Reshaping a minibinder against a DUF3775 protein

The starting design is a 90-residue helical minibinder that rests its first, second and fourth helices against a DUF3775 domain-containing protein from Pigmentiphaga litoralis. None of these binders was made or tested, so all structures and binding effects are predictions.

Target sequence: MSDVISPTLRRFLDQLIAIDARKHHVDAAGLASAASVAATAGDSADAAIAAPRTTLDVLDALPNDDVCRVAALTWVGRGDFPTFAEAYDYAKLDLQIRGKGTLIATIVQKPLFELVPAALRKLKLV

Starting binder sequence: MNEDEFFKVLLPLLRELKKHWTVNQIAEVILDAKELAKEAVKESDDAEEVLGEAFRRVTKAKGLSTKGMDEKKVIENLAKVGLFMIEEDQ

Folding the sequences together gives this model.
């Protein structure tokens, strides 16, 4: 068991996947999944009024360590690193050198709906 | 250098450095070398050579061990990785 992905972070990952999938014209199965995620995320009355969240909004709300974990997942999913631990080390390095905003900008440009699930499968977390 | 080539240089370098250095120390070396070399890097046709020398000096000044490493290769790769990461700061 790893502390790699907390239950709280996992819920945010599901949101990121659903939001990004919506942007890339998901099939009917993906639409049903996105509706489920939205229902979970939108239990508060404020969600019914607010503008739709973007992947940027979700990432801005995360602690620095969790932004690094999301970045690491994208690189594991792409195949750049064989282990999460090494990808996470680089993400922390990148955060320190280039800053949170730049790291988030890198993440939001990636196909999160493909890369995050691919990483979770490689890491046996799904 | 593109991102794919960058990670192919970065991964072996990171594995080698992590034997003796923390992630925080690696970041400090890169940031200090950037500061030390900032004017010369911008004006040099050989930015990697300028950064390599800066890395050598910063590593020595911080008392960080390169024992058991191929120091020439480590410094060369630090210069490549550092230049790639620093140039995102336009």
């Amino acid at each position: 068991m790893s502390d790699v992905i907390s239950p709280t972070l996992r819920r945010f990952l599901d949101q990121l996947i659903a939001i990004d999938a919506r942007k890339h014209h998901v099939d009917a199965a993906g639409l049903a999944s996105a509706a489920s995620v939205a229902a979970t995320a939108g239990d508060s009355a404020d969600a019914a009024i607010a503008a739709p969240r973007t992947t940027l909004d979700v990432l801005d709300a995360l602690p620095n360590d969790d932004v690094c974990r999301v970045a690491a997942l994208t690189w594991v999913g792409r195949g750049d690193f064989p282990t999460f631990a090494e990808a996470y080390d680089y993400a922390k390095l990148d955060l320190q050198i280039r800053g949170k905003g730049t790291l988030i900008a890198t993440i939001v440009q990636k196909p999160l709906f493909e890369l995050v699930p691919a990483a979770l499968r490689k890491l046996k977390l799904v | 250098m593109n991102e794919d080539e960058f990670f192919k240089v970065l991964l072996p370098l990171l594995r080698e450095l992590k034997k003796h250095w923390t992630v925080n120390q690696i970041a400090e070396v890169i940031l200090d070398a950037k500061e030390l070399a900032k004017e010369a890097v911008k004006e040099s046709d050989d930015a990697e050579e300028v950064l390599g020398e800066a890395f050598r000096r910063v590593t020595k000044a911080k008392g960080l061990s390169t024992k058991g490493m191929d120091e020439k290769k480590v410094i060369e790769n630090l210069a490549k990785v550092g230049l790639f990461m620093i140039e995102e700061d336009q």

On binder helix 1, Phe6, Phe7, Leu10 and Leu11 cover the target's aromatic patch of Trp75, Phe81 and Tyr90, flanked by salt bridges. Helix 2 lies along target Leu93, Gln96 and Ile97. From helix 4, binder Met85 reaches the same stretch, and binder Glu88 pairs with target Arg98. Each variant is built on and compared with the reference, the best design so far.

What does V23I do in binder helix 2?

Prediction: Binding is about unchanged, and the reference stays. Isoleucine meets target Asp89, Lys92 and Leu93 just as valine does, so its extra carbon appears to add little.

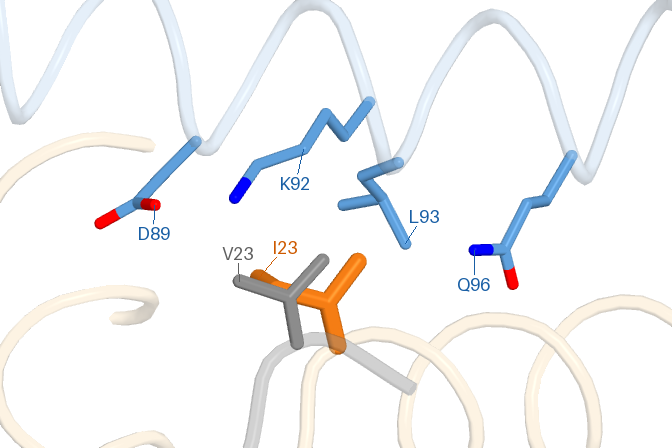
V23I beside target Asp89, Lys92 and Leu93, with the old side chain gray, the new one orange and target residues blue. Each close-up shows one of several predicted models, with close polar atoms joined by dashes; only those that persist from model to model count as bonds in the text.

How do E3I and F7Y fare in helix 1?

Prediction: The variant underperforms badly in silico. Binder position 3 loses its salt bridges to target Arg78 and Lys110. Binder Tyr7 leaves target Trp75, Asp80 and Phe81 and hydrogen bonds to Asp94 and Arg98, which may not repay the lost packing.

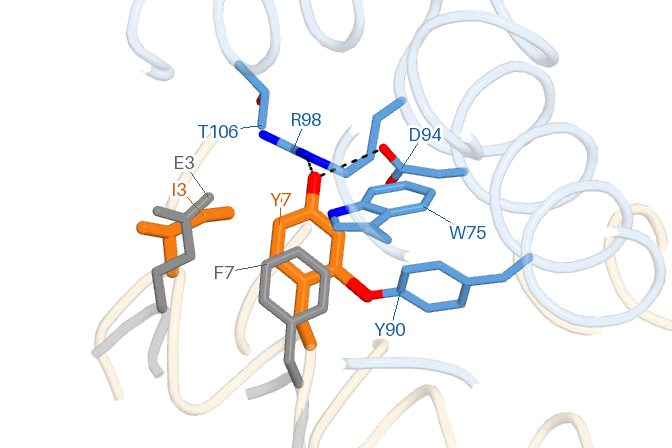
E3I and F7Y near target Trp75, Tyr90, Asp94 and Arg98, with the old binder overlaid on the new pose.

What about F7H with A27T?

Prediction: The calculation strongly disfavors the pair. Binder Phe7 normally sits on the aromatic patch and Ala27 against target Gln96. Both replacements add polarity, but the variant cannot be placed reliably, so contacts offer no explanation.

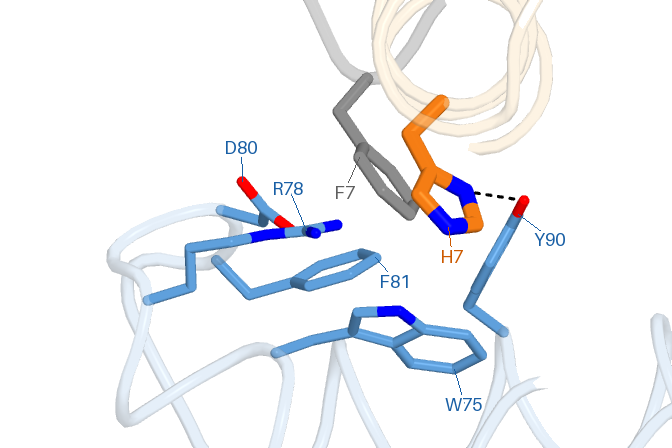
F7H with target Trp75, Asp80, Phe81 and Tyr90.

What happens with R15S in helix 1?

Prediction: This replacement is predicted to weaken binding greatly. Binder Arg15 lies against target Glu86 and forms a salt bridge with it, while the short, neutral serine holds no lasting contact. Binder Leu10 and Leu11 also lose some packing, suggesting that the charge pair helps seat the helix.

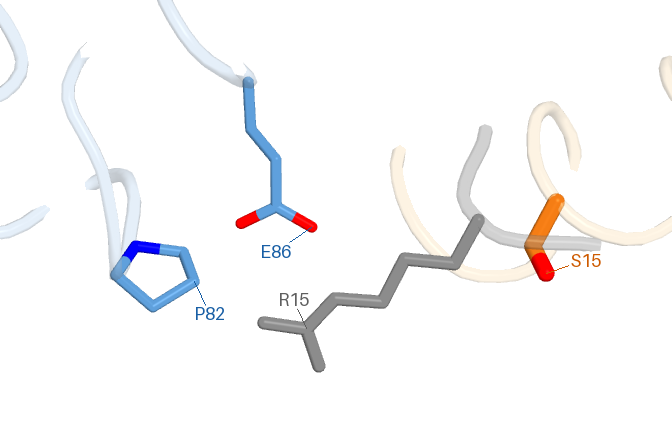
R15S beside target Pro82 and Glu86.

How does helix 1 take L11D and K18S?

Prediction: The variant is expected to bind far worse. Binder Leu11 ordinarily touches target Phe81, Pro82 and Glu86, and binder Lys18 pairs with target Asp89. No dependable pose emerges, though adding negative charge and removing positive charge plausibly suits this acidic surface poorly.

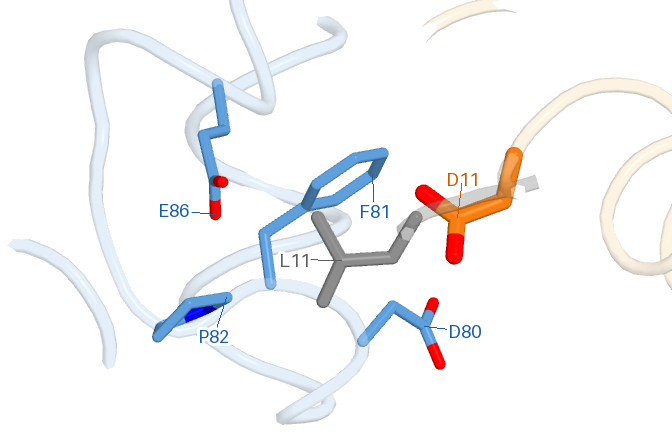
L11D among target Asp80, Phe81, Pro82 and Glu86.

What comes of F7I with L11I?

Prediction: These replacements are heavily disfavored by the calculation. Binder Ile7 keeps target Trp75 and Tyr90 but loses Asp80 and Phe81, while binder Ile11 retains only target Phe81. Both remain hydrophobic, so shape and reach probably matter too.

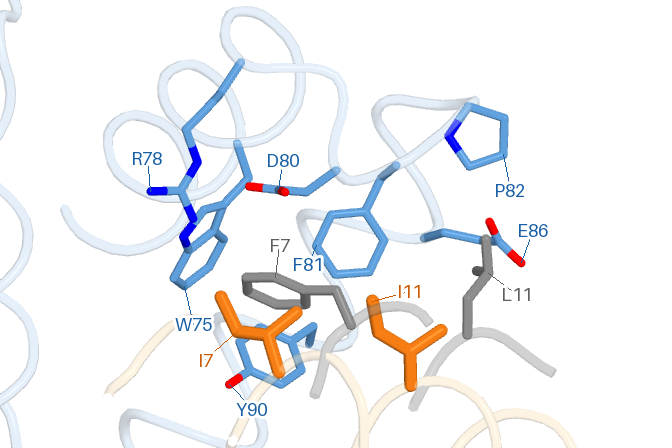
F7I and L11I against target Trp75, Phe81, Pro82 and Tyr90.

And L11I with M85L in helix 4?

Prediction: The variant underperforms in silico. Binder Ile11 again gives up target Pro82 and Glu86. Binder Leu85 keeps target Tyr90 and Ile97 but exchanges Leu93 and Asp94 for Arg98. The cost cannot be assigned to either replacement alone.

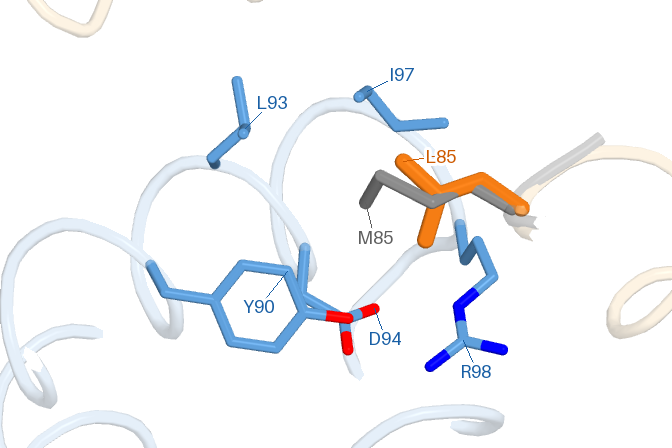
M85L near target Tyr90, Leu93, Ile97 and Arg98.

What does F7V do by itself?

Prediction: Modelled binding is much weaker. Where the phenylalanine ring spans target Trp75, Asp80, Phe81 and Tyr90, valine reaches only Tyr90, and binder Glu3 moves from target Arg78 and Lys110 to Arg98. A small branched side chain seems unable to cover the patch.

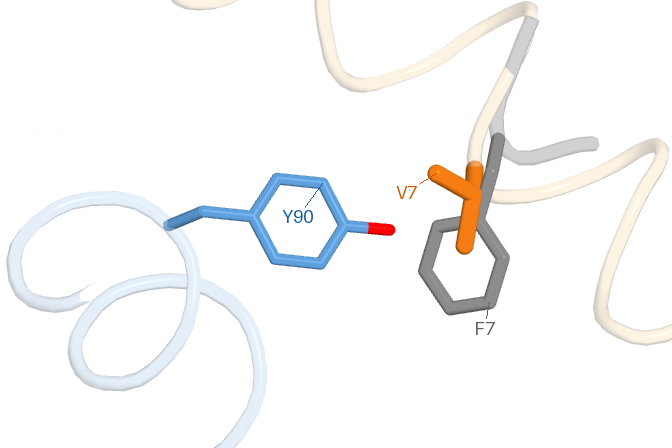
F7V beside target Tyr90, with the old binder overlaid on the new pose.

How do F6Y and A27F fare together?

Prediction: They are predicted to bind far more weakly. Binder Phe6 rests on target Tyr90, and binder Ala27 on target Gln96. The larger side chains might crowd the interface, but the pose is too uncertain to tell.

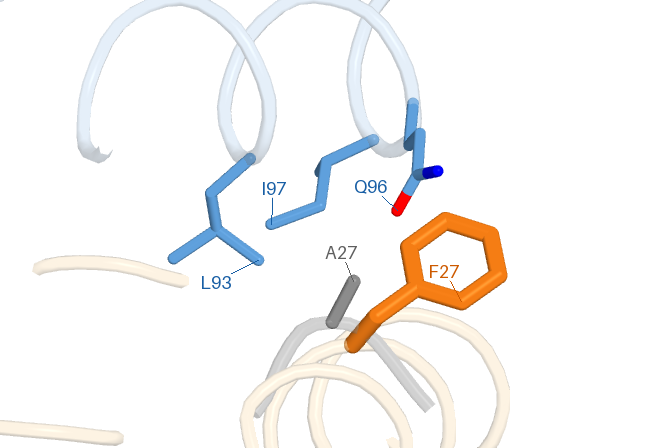
A27F near target Leu93, Gln96 and Ile97.

What follows from L14M in helix 1?

Prediction: The variant is predicted to bind more tightly and becomes the reference. Binder Leu14 only grazes target Glu86, Asp89 and Tyr90, whereas methionine settles against Asp89 and Leu93. Its longer, flexible chain probably fills space that leucine cannot reach.

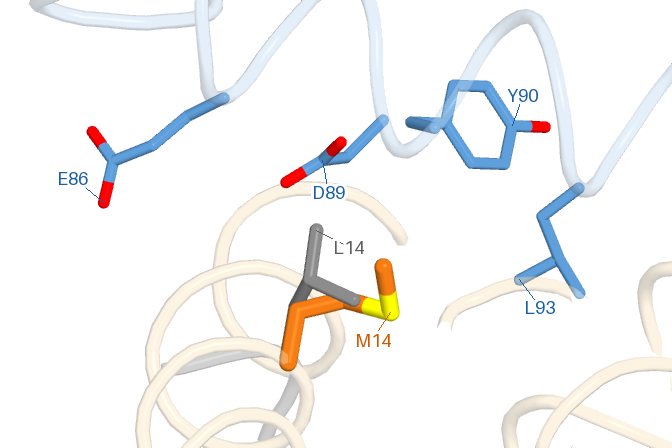
L14M among target Glu86, Asp89, Tyr90 and Leu93.

What do E3D and F6V change?

Prediction: Computed binding stays about level, and neither is kept. Binder position 3 trades target Arg78 for a salt bridge to Arg98 and a hydrogen bond to Thr106. Binder position 6 moves from target Tyr90 to Arg98. The gains and losses appear to balance.

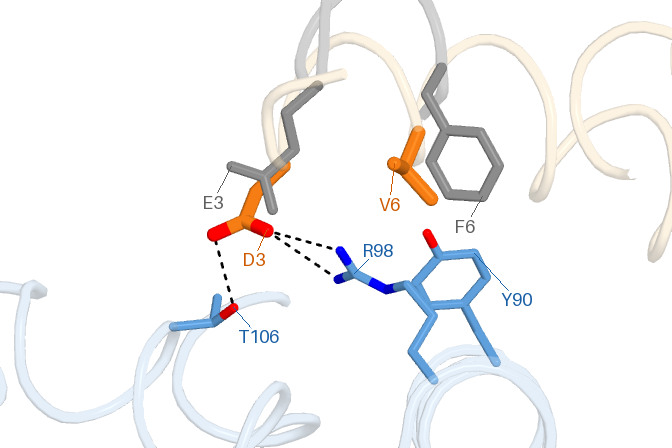
E3D and F6V near target Tyr90, Arg98 and Thr106, with the old binder overlaid on the new pose.

What about W21Y in a loop and L31K in helix 2?

Prediction: The pair outperforms the reference in silico, and both are carried forward. Binder position 21 has no persistent target contact before or after, and Lys31 touches target Ile97 as leucine does. Farther away, binder Glu3 and Phe6 shift to target Arg98. The local contacts do not explain the gain.

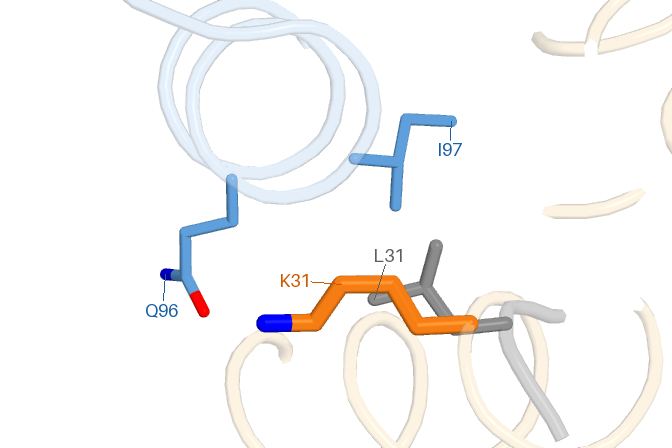
L31K beside target Gln96 and Ile97.

How does N24D affect helix 2?

Prediction: The calculation shows no clear preference, so the reference stands. Aspartate preserves asparagine's hydrogen bond to target Gln96, and its charge seems to matter little.

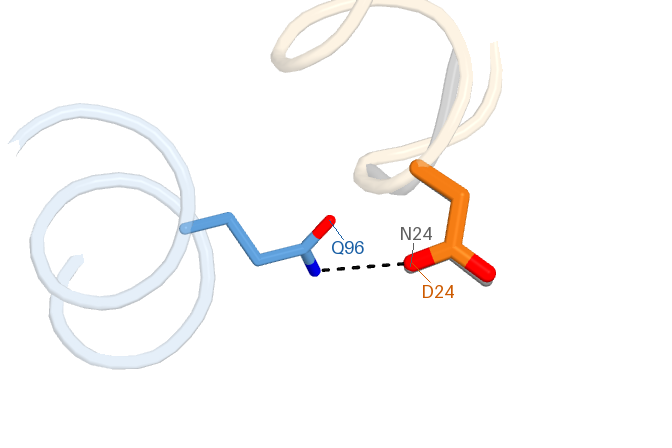
N24D beside target Gln96.

What happens with F7W and L10Y?

Prediction: Together they are predicted to weaken binding sharply. Binder Trp7 contacts target Trp75 and Phe81 but loses Asp80 and Tyr90. Binder Tyr10 hydrogen bonds to target Asp94 while giving up Tyr90 and Leu93. The bulkier rings may keep the helix from settling over target Tyr90.

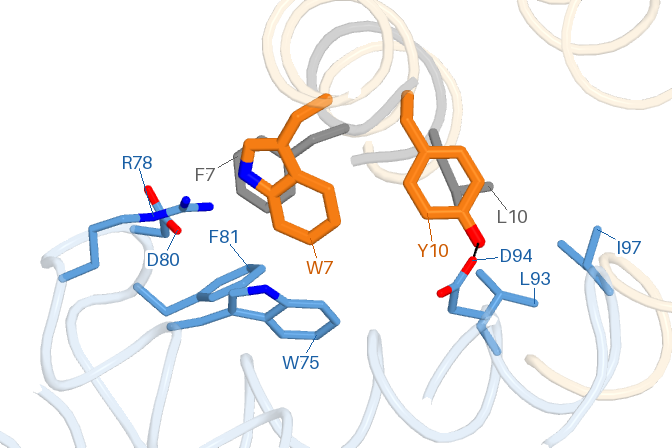
F7W and L10Y with target Trp75, Phe81, Asp94 and Ile97.

What do D4E and I26M bring?

Prediction: Expected binding is much the same, and neither is adopted. Binder Glu4 maintains the salt bridge to target Arg78, and binder Met26 stays against target Leu93. Each replacement preserves the original chemistry, which may explain the tolerance.

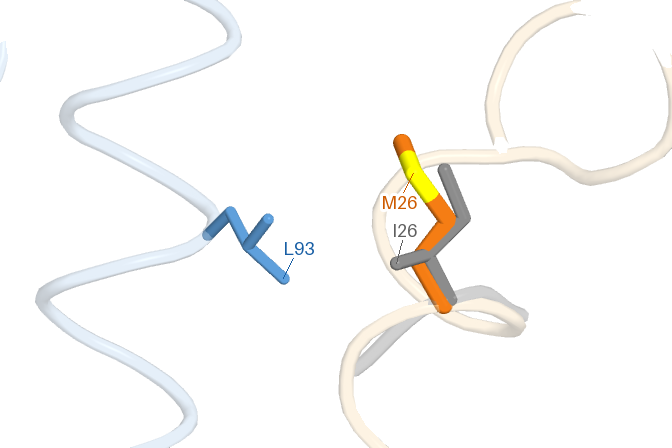
I26M against target Leu93.

What if N24D comes with A79S in helix 4?

Prediction: The variant roughly matches the reference in silico and is set aside. The hydrogen bond to target Gln96 again survives, and neither alanine nor serine at binder position 79 engages the target consistently.

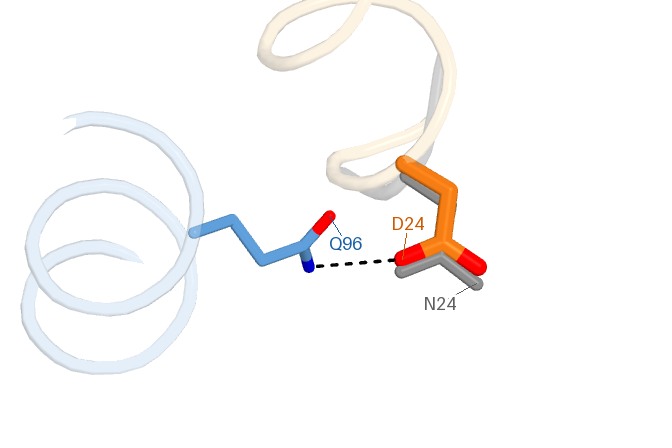
N24D next to target Gln96.

How does P12K in helix 1 combine with M85L?

Prediction: The calculation favors this variant, which becomes the reference. Binder Leu85 keeps methionine's contact with target Ile97 and adds Arg98, while binder Phe7 regains target Trp75. Neither residue at binder position 12 holds on to the target, but removing proline may steady the helix. M85L also appears in an earlier disfavored pair, so its own contribution is unresolved.

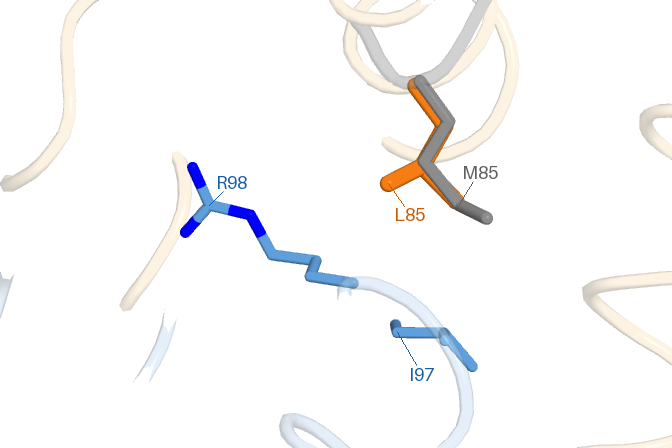
M85L beside target Ile97 and Arg98.

What results from L10I with M14I?

Prediction: The variant is predicted to bind much worse and is dropped. Binder Ile10 loses target Leu93 and Ile97, and binder Ile14 loses target Asp89. The salt bridges from binder Arg15 and Lys18 also disappear. Branching close to the backbone may disturb how the helix sits.

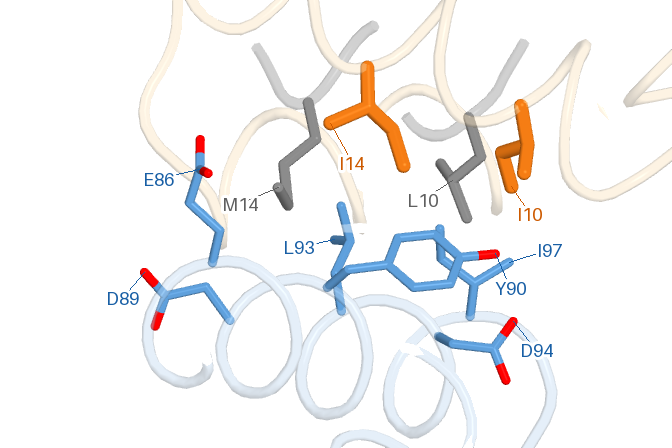
L10I and M14I among target Asp89, Tyr90, Leu93 and Ile97.

The best design overall carries P12K, L14M, W21Y, L31K and M85L. It is predicted to bind far better than the start, and its interface is modelled with confidence.

Final binder sequence: MNEDEFFKVLLKLMRELKKHYTVNQIAEVIKDAKELAKEAVKESDDAEEVLGEAFRRVTKAKGLSTKGMDEKKVIENLAKVGLFLIEEDQ

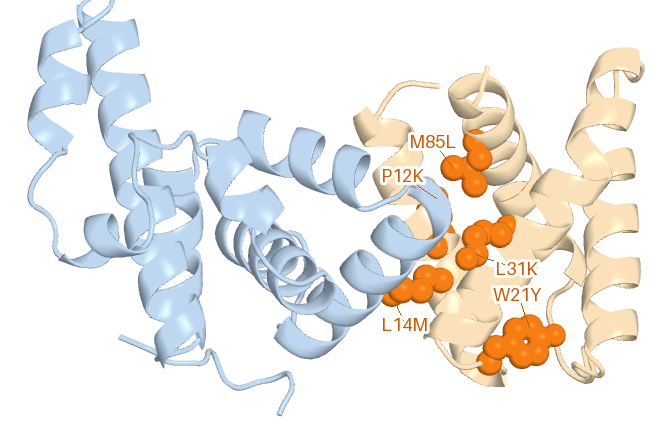
The final complex, with the target pale blue, the binder pale orange and side chains that differ from the start as orange spheres.

For this target, the predictions favor a closely fitted hydrophobic face on binder helix 1. Phe7 spans the aromatic patch, leucines at 10 and 11 lie beside it, and flexible Met14 reaches target Asp89 and Leu93. Positive charge borders this face, with binder Arg15 paired to target Glu86 and binder Lys18 to target Asp89, though only the arginine is examined alone.

Binder helix 2 supplies nonpolar side chains at 23 and 26 for target Leu93 and a hydrogen-bonding one at 24 for target Gln96, and all tolerate conservative replacements. Binder Glu3, Phe6, Phe84, Leu85 and Glu88 surround target Arg98 with negative charge and nonpolar surface.

The calculation most clearly disfavors shrinking binder Phe7 or removing Arg15. On the less direct evidence of paired replacements, it also argues against other rings at binder position 7, isoleucine at 10, 11 or 14, tyrosine at 6 or 10, aspartate at 11, and enlarging Ala27.